# Mutating a minibinder against a HEPN domain-containing protein

The target is a HEPN domain-containing protein from the PVC group.

Target sequence: MPPLPEDSSGRDSDMRKFAKVEWKRAWLSLESARQLSKSDPNSAASRAYYAVFHGLTAYFALQGKSFTKHTAIRSALHRDLVNTWILSSECGQTFDFLMDLRETGDYGGITQVTEDNANLAIEKANLFLDSIKAASKGLAAMKFTKK

Starting binder: SKIREINKKIARIYLKELEKEGEESEAYKLLKKFKKSPLNISEKDREKFLEHFFEKAKRNPELGKLAEELFKAFPDQPPAAENAIINAIVDLAQ

All structures and binding effects described here come from computation, not from experiment.

## Step 1

Q: Binder residues A88 and D91, in helix 5, both rest against target W85, and D91 also hydrogen-bonds to it. Is the target predicted to be bound less tightly after A88I and D91I?

A: Yes, far less tightly, so the starting design remains the reference, the best design so far. The variant cannot be placed reliably on the target. Isoleucine cannot supply the aspartate's hydrogen bond, and the branched side chains may crowd the tryptophan.

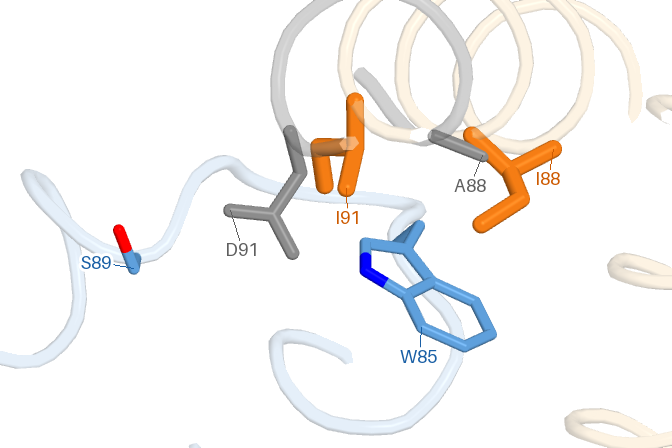
D91I and A88I near target W85 and S89, with old side chains gray, new ones orange and target residues blue. Throughout, dashed lines are the polar contacts of just the one model drawn; the text follows the consensus of the predictions, so the two can differ.

## Step 2

Q: In helix 5, binder N83 hydrogen-bonds to the backbone of target I86 and touches target I86 and A135. Binder A84 lies against target W85 and I86, sharing a backbone hydrogen bond with the former. Would N83Y and A84E make the binder better?

A: Probably not; it looks much worse. No dependable binding mode emerges. Both mutations add bulk where the helix runs close to the target loop, which may push them apart.

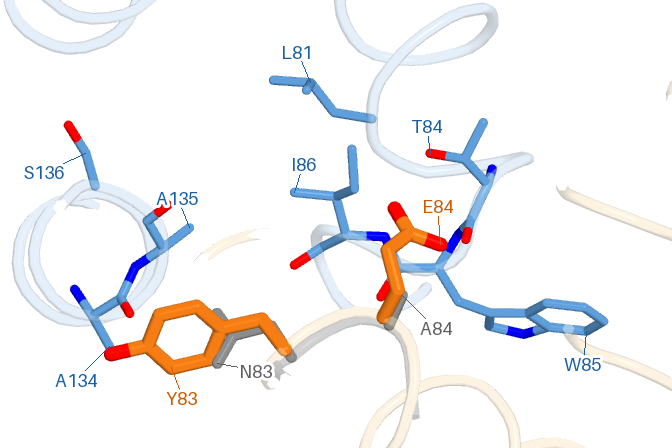
N83Y and A84E, overlaid on the reference pose, beside target W85, I86 and A135.

## Step 3

Q: Binder loop residue P75 has no lasting target contact, while D91 hydrogen-bonds to target W85. Do P75F and D91L undermine what the reference already does well?

A: Yes, severely, according to the prediction. The binder's placement becomes uncertain. Position 91 again loses its polar group, although removing the proline could also loosen the loop.

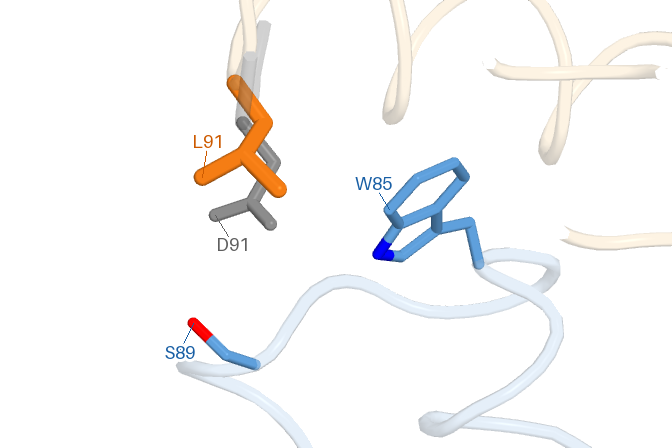
D91L beside target W85 and S89.

## Step 4

Q: Binder R4, in helix 1, hydrogen-bonds to the backbone of target N83 and leans on target W85. Binder loop residue L39 nestles against target E90, C91 and L127. Do R4K and L39R impair predicted binding?

A: Yes, greatly. The modelled complex is too uncertain to read. Lysine may not reproduce arginine's hydrogen bond, and a charge at 39 may suit its partly nonpolar patch poorly.

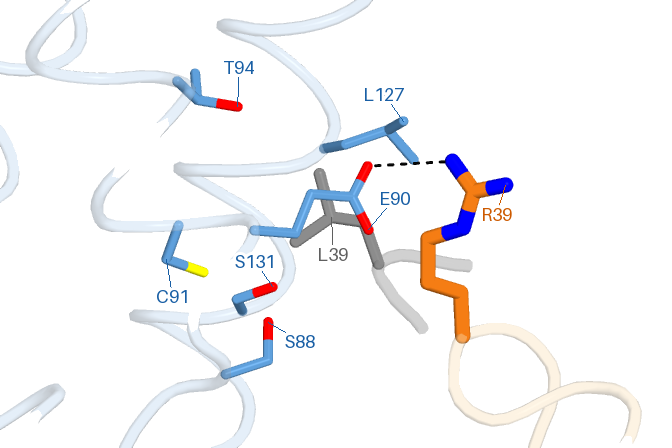
L39R near target E90, C91 and L127.

## Step 5

Q: Binder R4 bonds to the backbone of target N83, and binder R46, in helix 3, to that of target A134. With R4S and R46F, would you expect a stronger or weaker binder?

A: Weaker, as computed, though the drop is smaller than in the preceding steps. There is no trustworthy pose to inspect. Serine is probably too short to replace arginine, and phenylalanine's ring cannot donate a hydrogen bond.

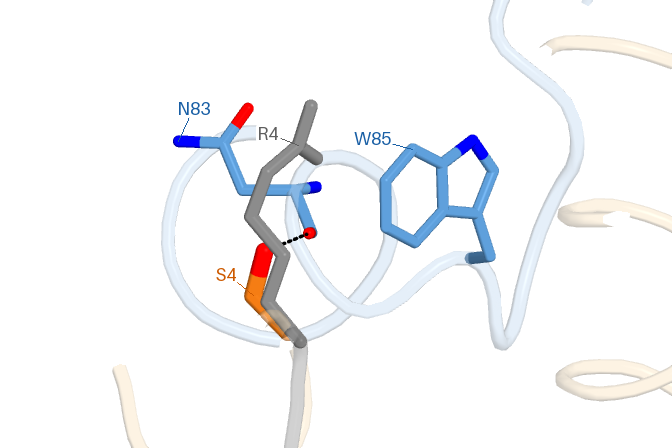
R4S beside target N83 and W85.

## Step 6

Q: Binder R46 reaches the backbone of target A134, and binder A88 sits against target W85. Is the target predicted to be bound less tightly after R46V and A88I?

A: Yes, much less tightly. The variant finds no convincing placement. Both variants carrying A88I fare badly, suggesting little room beside the tryptophan, but each also removes a hydrogen-bonding side chain.

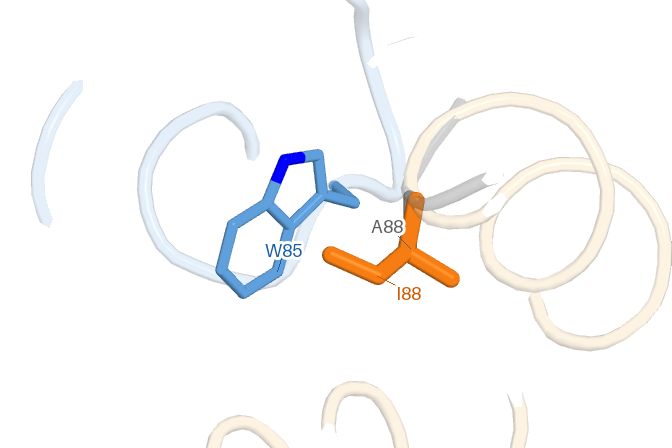
A88I beside target W85.

## Step 7

Q: Binder loop residue Q77 hydrogen-bonds to the backbone of target K137. Binder N87, in helix 5, bonds to the backbone of target W85 and I86 and touches target S88. Would Q77I and N87P improve the binder?

A: Probably not; it looks far worse. Its bound geometry is unresolved. Neither new side chain can make those bonds, and proline probably distorts the helix at the center of the interface.

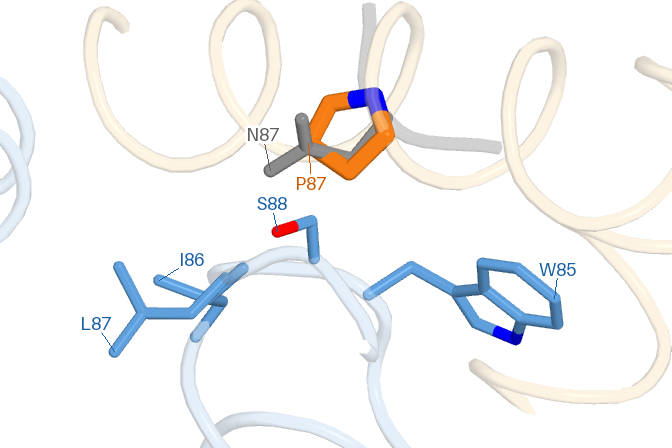
N87P beside target W85, I86, L87 and S88.

## Step 8

Q: Binder L39 touches target E90, C91 and L127, and binder A84 fits against target W85 and I86. Do L39Y and A84F undermine the reference's modelled hold on the target?

A: Yes, by a wide margin. No reliable complex is predicted. A ring at 84 may simply not fit where the backbones approach so closely, though the tyrosine could also contribute.

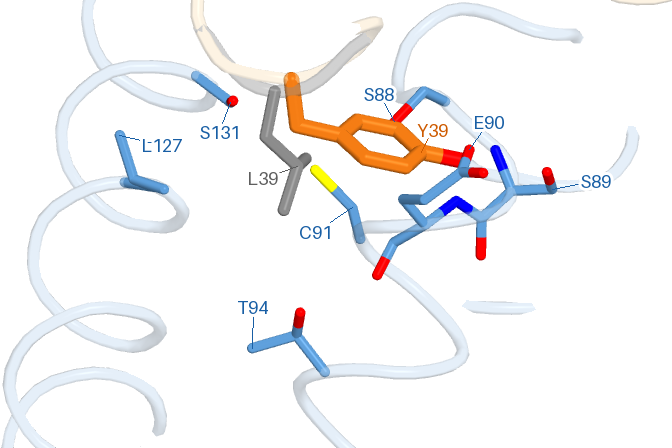
L39Y, overlaid on the reference pose, near target E90, C91 and L127.

## Step 9

Q: Binder loop residue N40 touches target L127, while binder N83 bonds to the backbone of target I86 and touches target A135. Do N40I and N83H impair computed binding?

A: Yes, it is impaired. Binder I40 still meets target L127, but H83 leaves target I86, bonding to the backbone of target A134 and resting against target A134 and A135. These contacts do not clearly explain the decline.

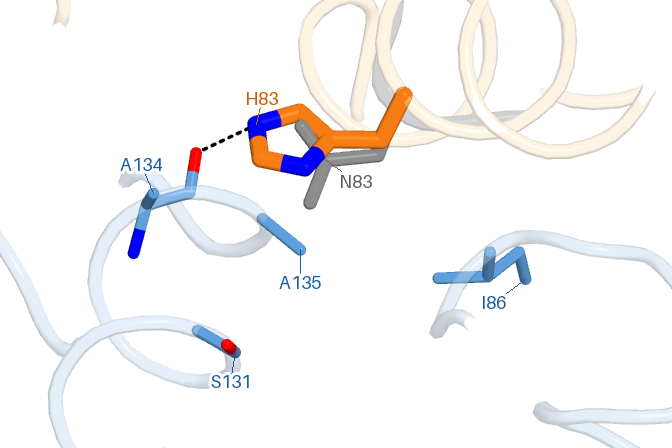
N83H among target I86, A134 and A135.

## Step 10

Q: Binder L39 covers the patch around target C91, and binder A84 adjoins target W85 and I86. Given L39Y and A84R, would you predict a stronger or weaker binder?

A: Much weaker, in the prediction. The pose is again undetermined. Glutamate, phenylalanine and arginine at 84 all accompany large losses, pointing to size more than charge, although none is tested alone.

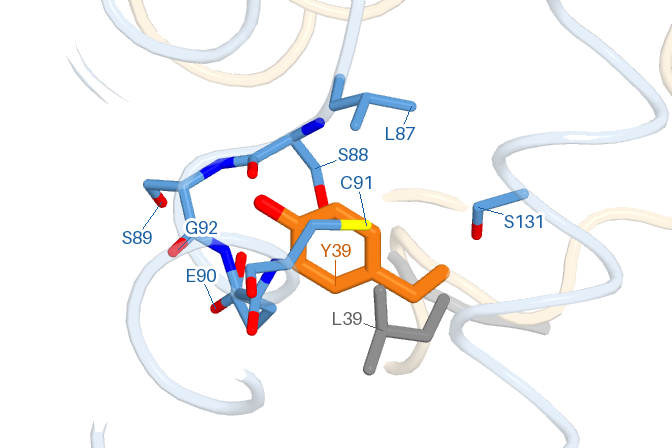
L39Y, superimposed on the reference pose, near target S88, E90 and C91.

## Step 11

Q: Binder P79, early in helix 5, touches target A135 and K137, and binder D91 hydrogen-bonds to target W85. Is the target expected to be bound less tightly after P79A and D91E?

A: No, tighter binding is predicted, and this variant becomes the reference. Binder A79 keeps the proline's contacts. Binder E91 retains the bond to target W85 and adds bonds to the side chain and backbone of target S89. Elsewhere, binder Q77 switches its bond from target K137 to target Q63, and binder N83 gains contact with target A134. Glutamate's longer reach plausibly helps, though P79A may share the credit.

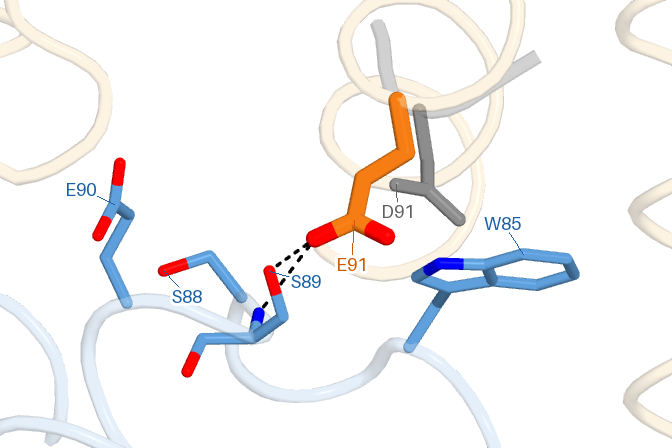
D91E beside target W85, S88, S89 and E90.

## Step 12

Q: Binder R4 bonds to the backbone of target N83, and binder L39 lies against target E90, C91 and L127. Would R4K and L39F make the new reference better?

A: Probably not; it looks much worse. Binder F39 spreads onto target T94 and F128, and its backbone bonds to target E90. However, K4 keeps only its contact with target W85, binder I3 leaves target T84, binder N83 leaves target A134, and E91 loses its bond to target W85. Broader contact at 39 apparently cannot offset a disturbed grip on the target loop.

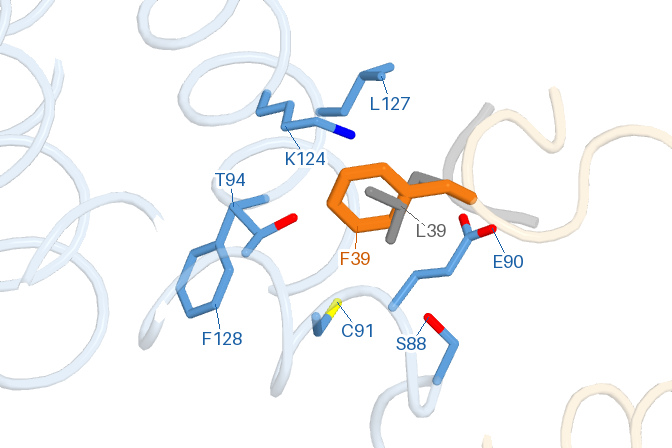
L39F among target E90, C91, T94, L127 and F128.

## Step 13

Q: Binder F71, in helix 4, and I89, in helix 5, have no persistent contact with the target. Do F71K and I89T undermine what the reference does well?

A: No, they are predicted to build on it, and both join the reference. Neither new residue steadily touches the target, and binder N83 loses contact with target A134. The contacts do not explain the gain; an indirect effect on the binder's helices is possible.

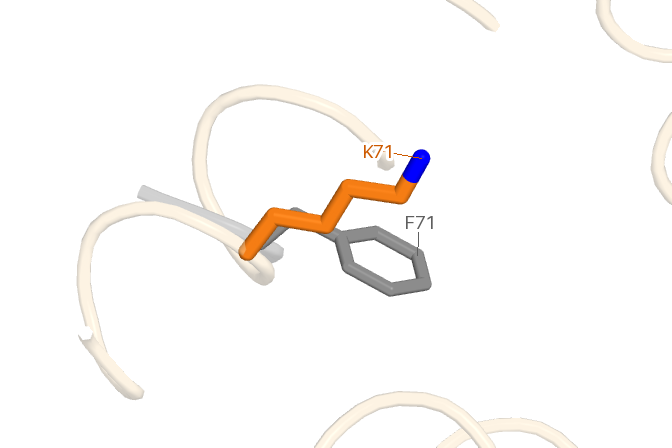
F71K, with no target residue near enough to be drawn.

## Step 14

Q: Binder I3, in helix 1, touches target T84, and binder A84 touches target W85. Do I3L and A84F impair modelled binding?

A: Yes, severely. The binder has no well-defined position on the target. I3L is chemically conservative, so bulk at 84 is the likelier cause, consistent with the other replacements there.

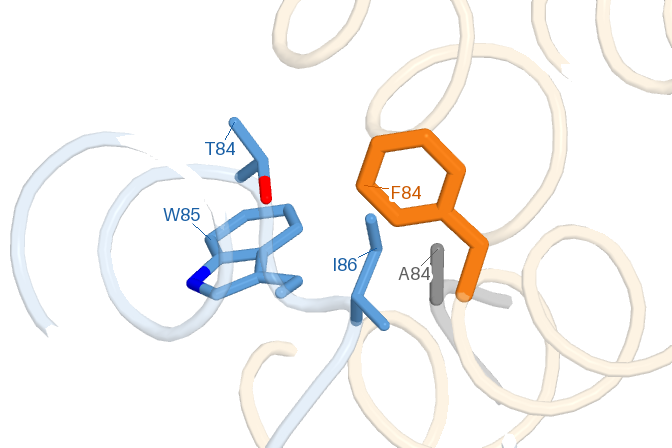
A84F beside target T84, W85 and I86.

## Step 15

Q: Binder loop residue P38 rests on target E90, while binder E91 hydrogen-bonds to target W85 and S89. Would you expect P38A and E91M to give a stronger or weaker binder?

A: Far weaker, as modelled. The backbone of binder A38 bonds to target E90, binder Q77 leans on target Q63, and binder A80 gains a backbone bond with target A135. M91 touches target W85 but loses the glutamate's hydrogen bonds, which probably outweighs those gains.

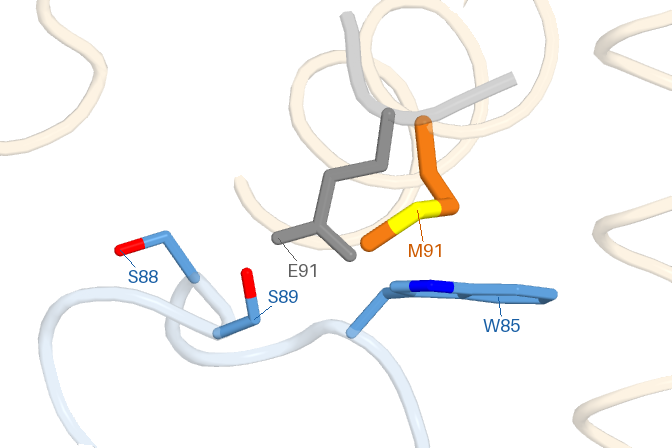
E91M near target W85, S88 and S89.

## Step 16

Q: Binder loop residue F74 touches target I86. Binder N83 bonds to that residue's backbone and contacts both it and target A135. Is the target predicted to be bound less tightly after F74M and N83E?

A: No, more tightly, and both mutations enter the reference. M74 still touches target I86, while E83 gives up the bond and lies against target A134 and A135. Binder A80 gains a backbone bond with target A135, and binder A84 gains contact with target I86. The flexible replacements may let helix 5 settle better. Evidently the asparagine's bond is dispensable here, so its loss alone is a poor explanation for step 9.

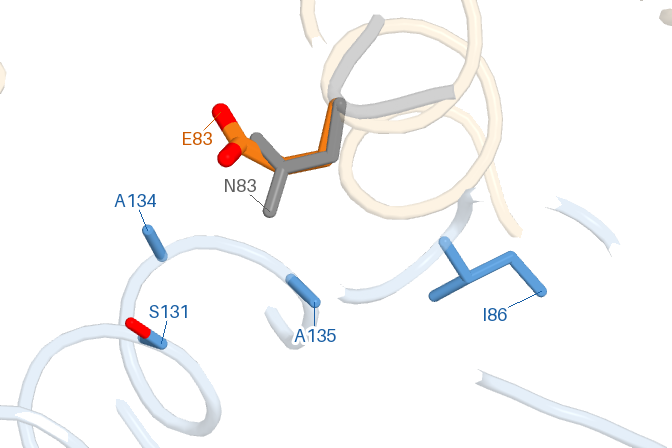
N83E among target I86, S131, A134 and A135.

## Step 17

Q: Binder R46 now only grazes target A134, while binder E91 still bonds to target W85 and S89. Would R46K and E91M make the binder better?

A: Probably not; it looks far worse, and the reference stands. K46 remains marginal, M91 touches target W85 without hydrogen bonding, and binder A84 loses contact with that tryptophan. With little changing at 46, the lost polar group at 91 is the likelier cause.

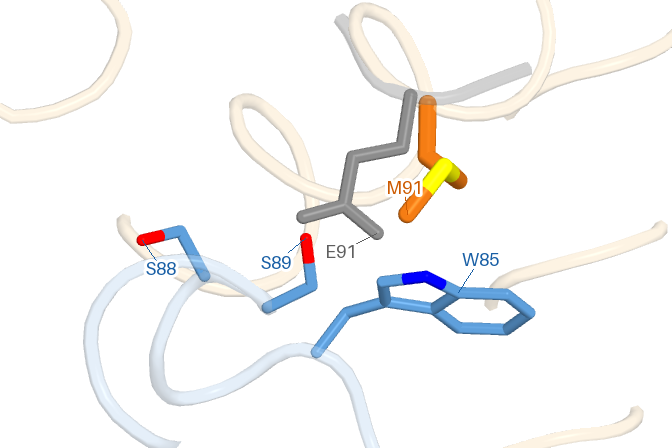
E91M beside target W85, S88 and S89.

## What this target wants from a binder

The best design comes from step 16. It carries F71K, F74M, P79A, N83E, I89T and D91E, and is predicted to bind far better than the starting design, with a confidently modelled interface.

Final binder: SKIREINKKIARIYLKELEKEGEESEAYKLLKKFKKSPLNISEKDREKFLEHFFEKAKRNPELGKLAEELKKAMPDQPAAAEEAIINATVELAQ

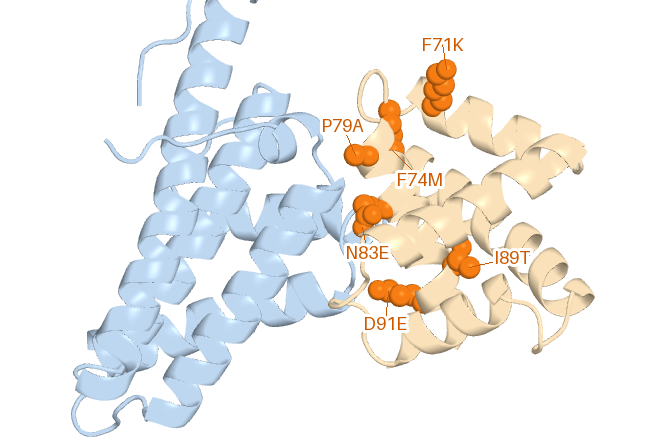
The final complex, with the target pale blue, the binder pale orange and side chains that differ from the start as orange spheres.

The predictions favor a binder that surrounds target W85 and I86 and hydrogen-bonds to the backbone in and beside their loop. Because mutations come in pairs, preferences at individual positions are inferences.

Helix 5 carries most of the interface. The favored arrangement has small alanines at binder positions 80, 84 and 88, asparagine at 87 to engage the loop backbone, and glutamate at 91 to reach both target W85 and S89. From helix 1, binder R4 and N7 bond to the backbone of target N83 and T84. Binder L39 supplies a medium-sized nonpolar side chain against target C91 and L127, M74 covers target I86, and A79 and E83 sit around target A135.

The predictions argue against bulk at binder positions 84 and 88, nonpolar residues at 91, proline at 87, aromatic residues or arginine at 39, and replacing the arginine at 4.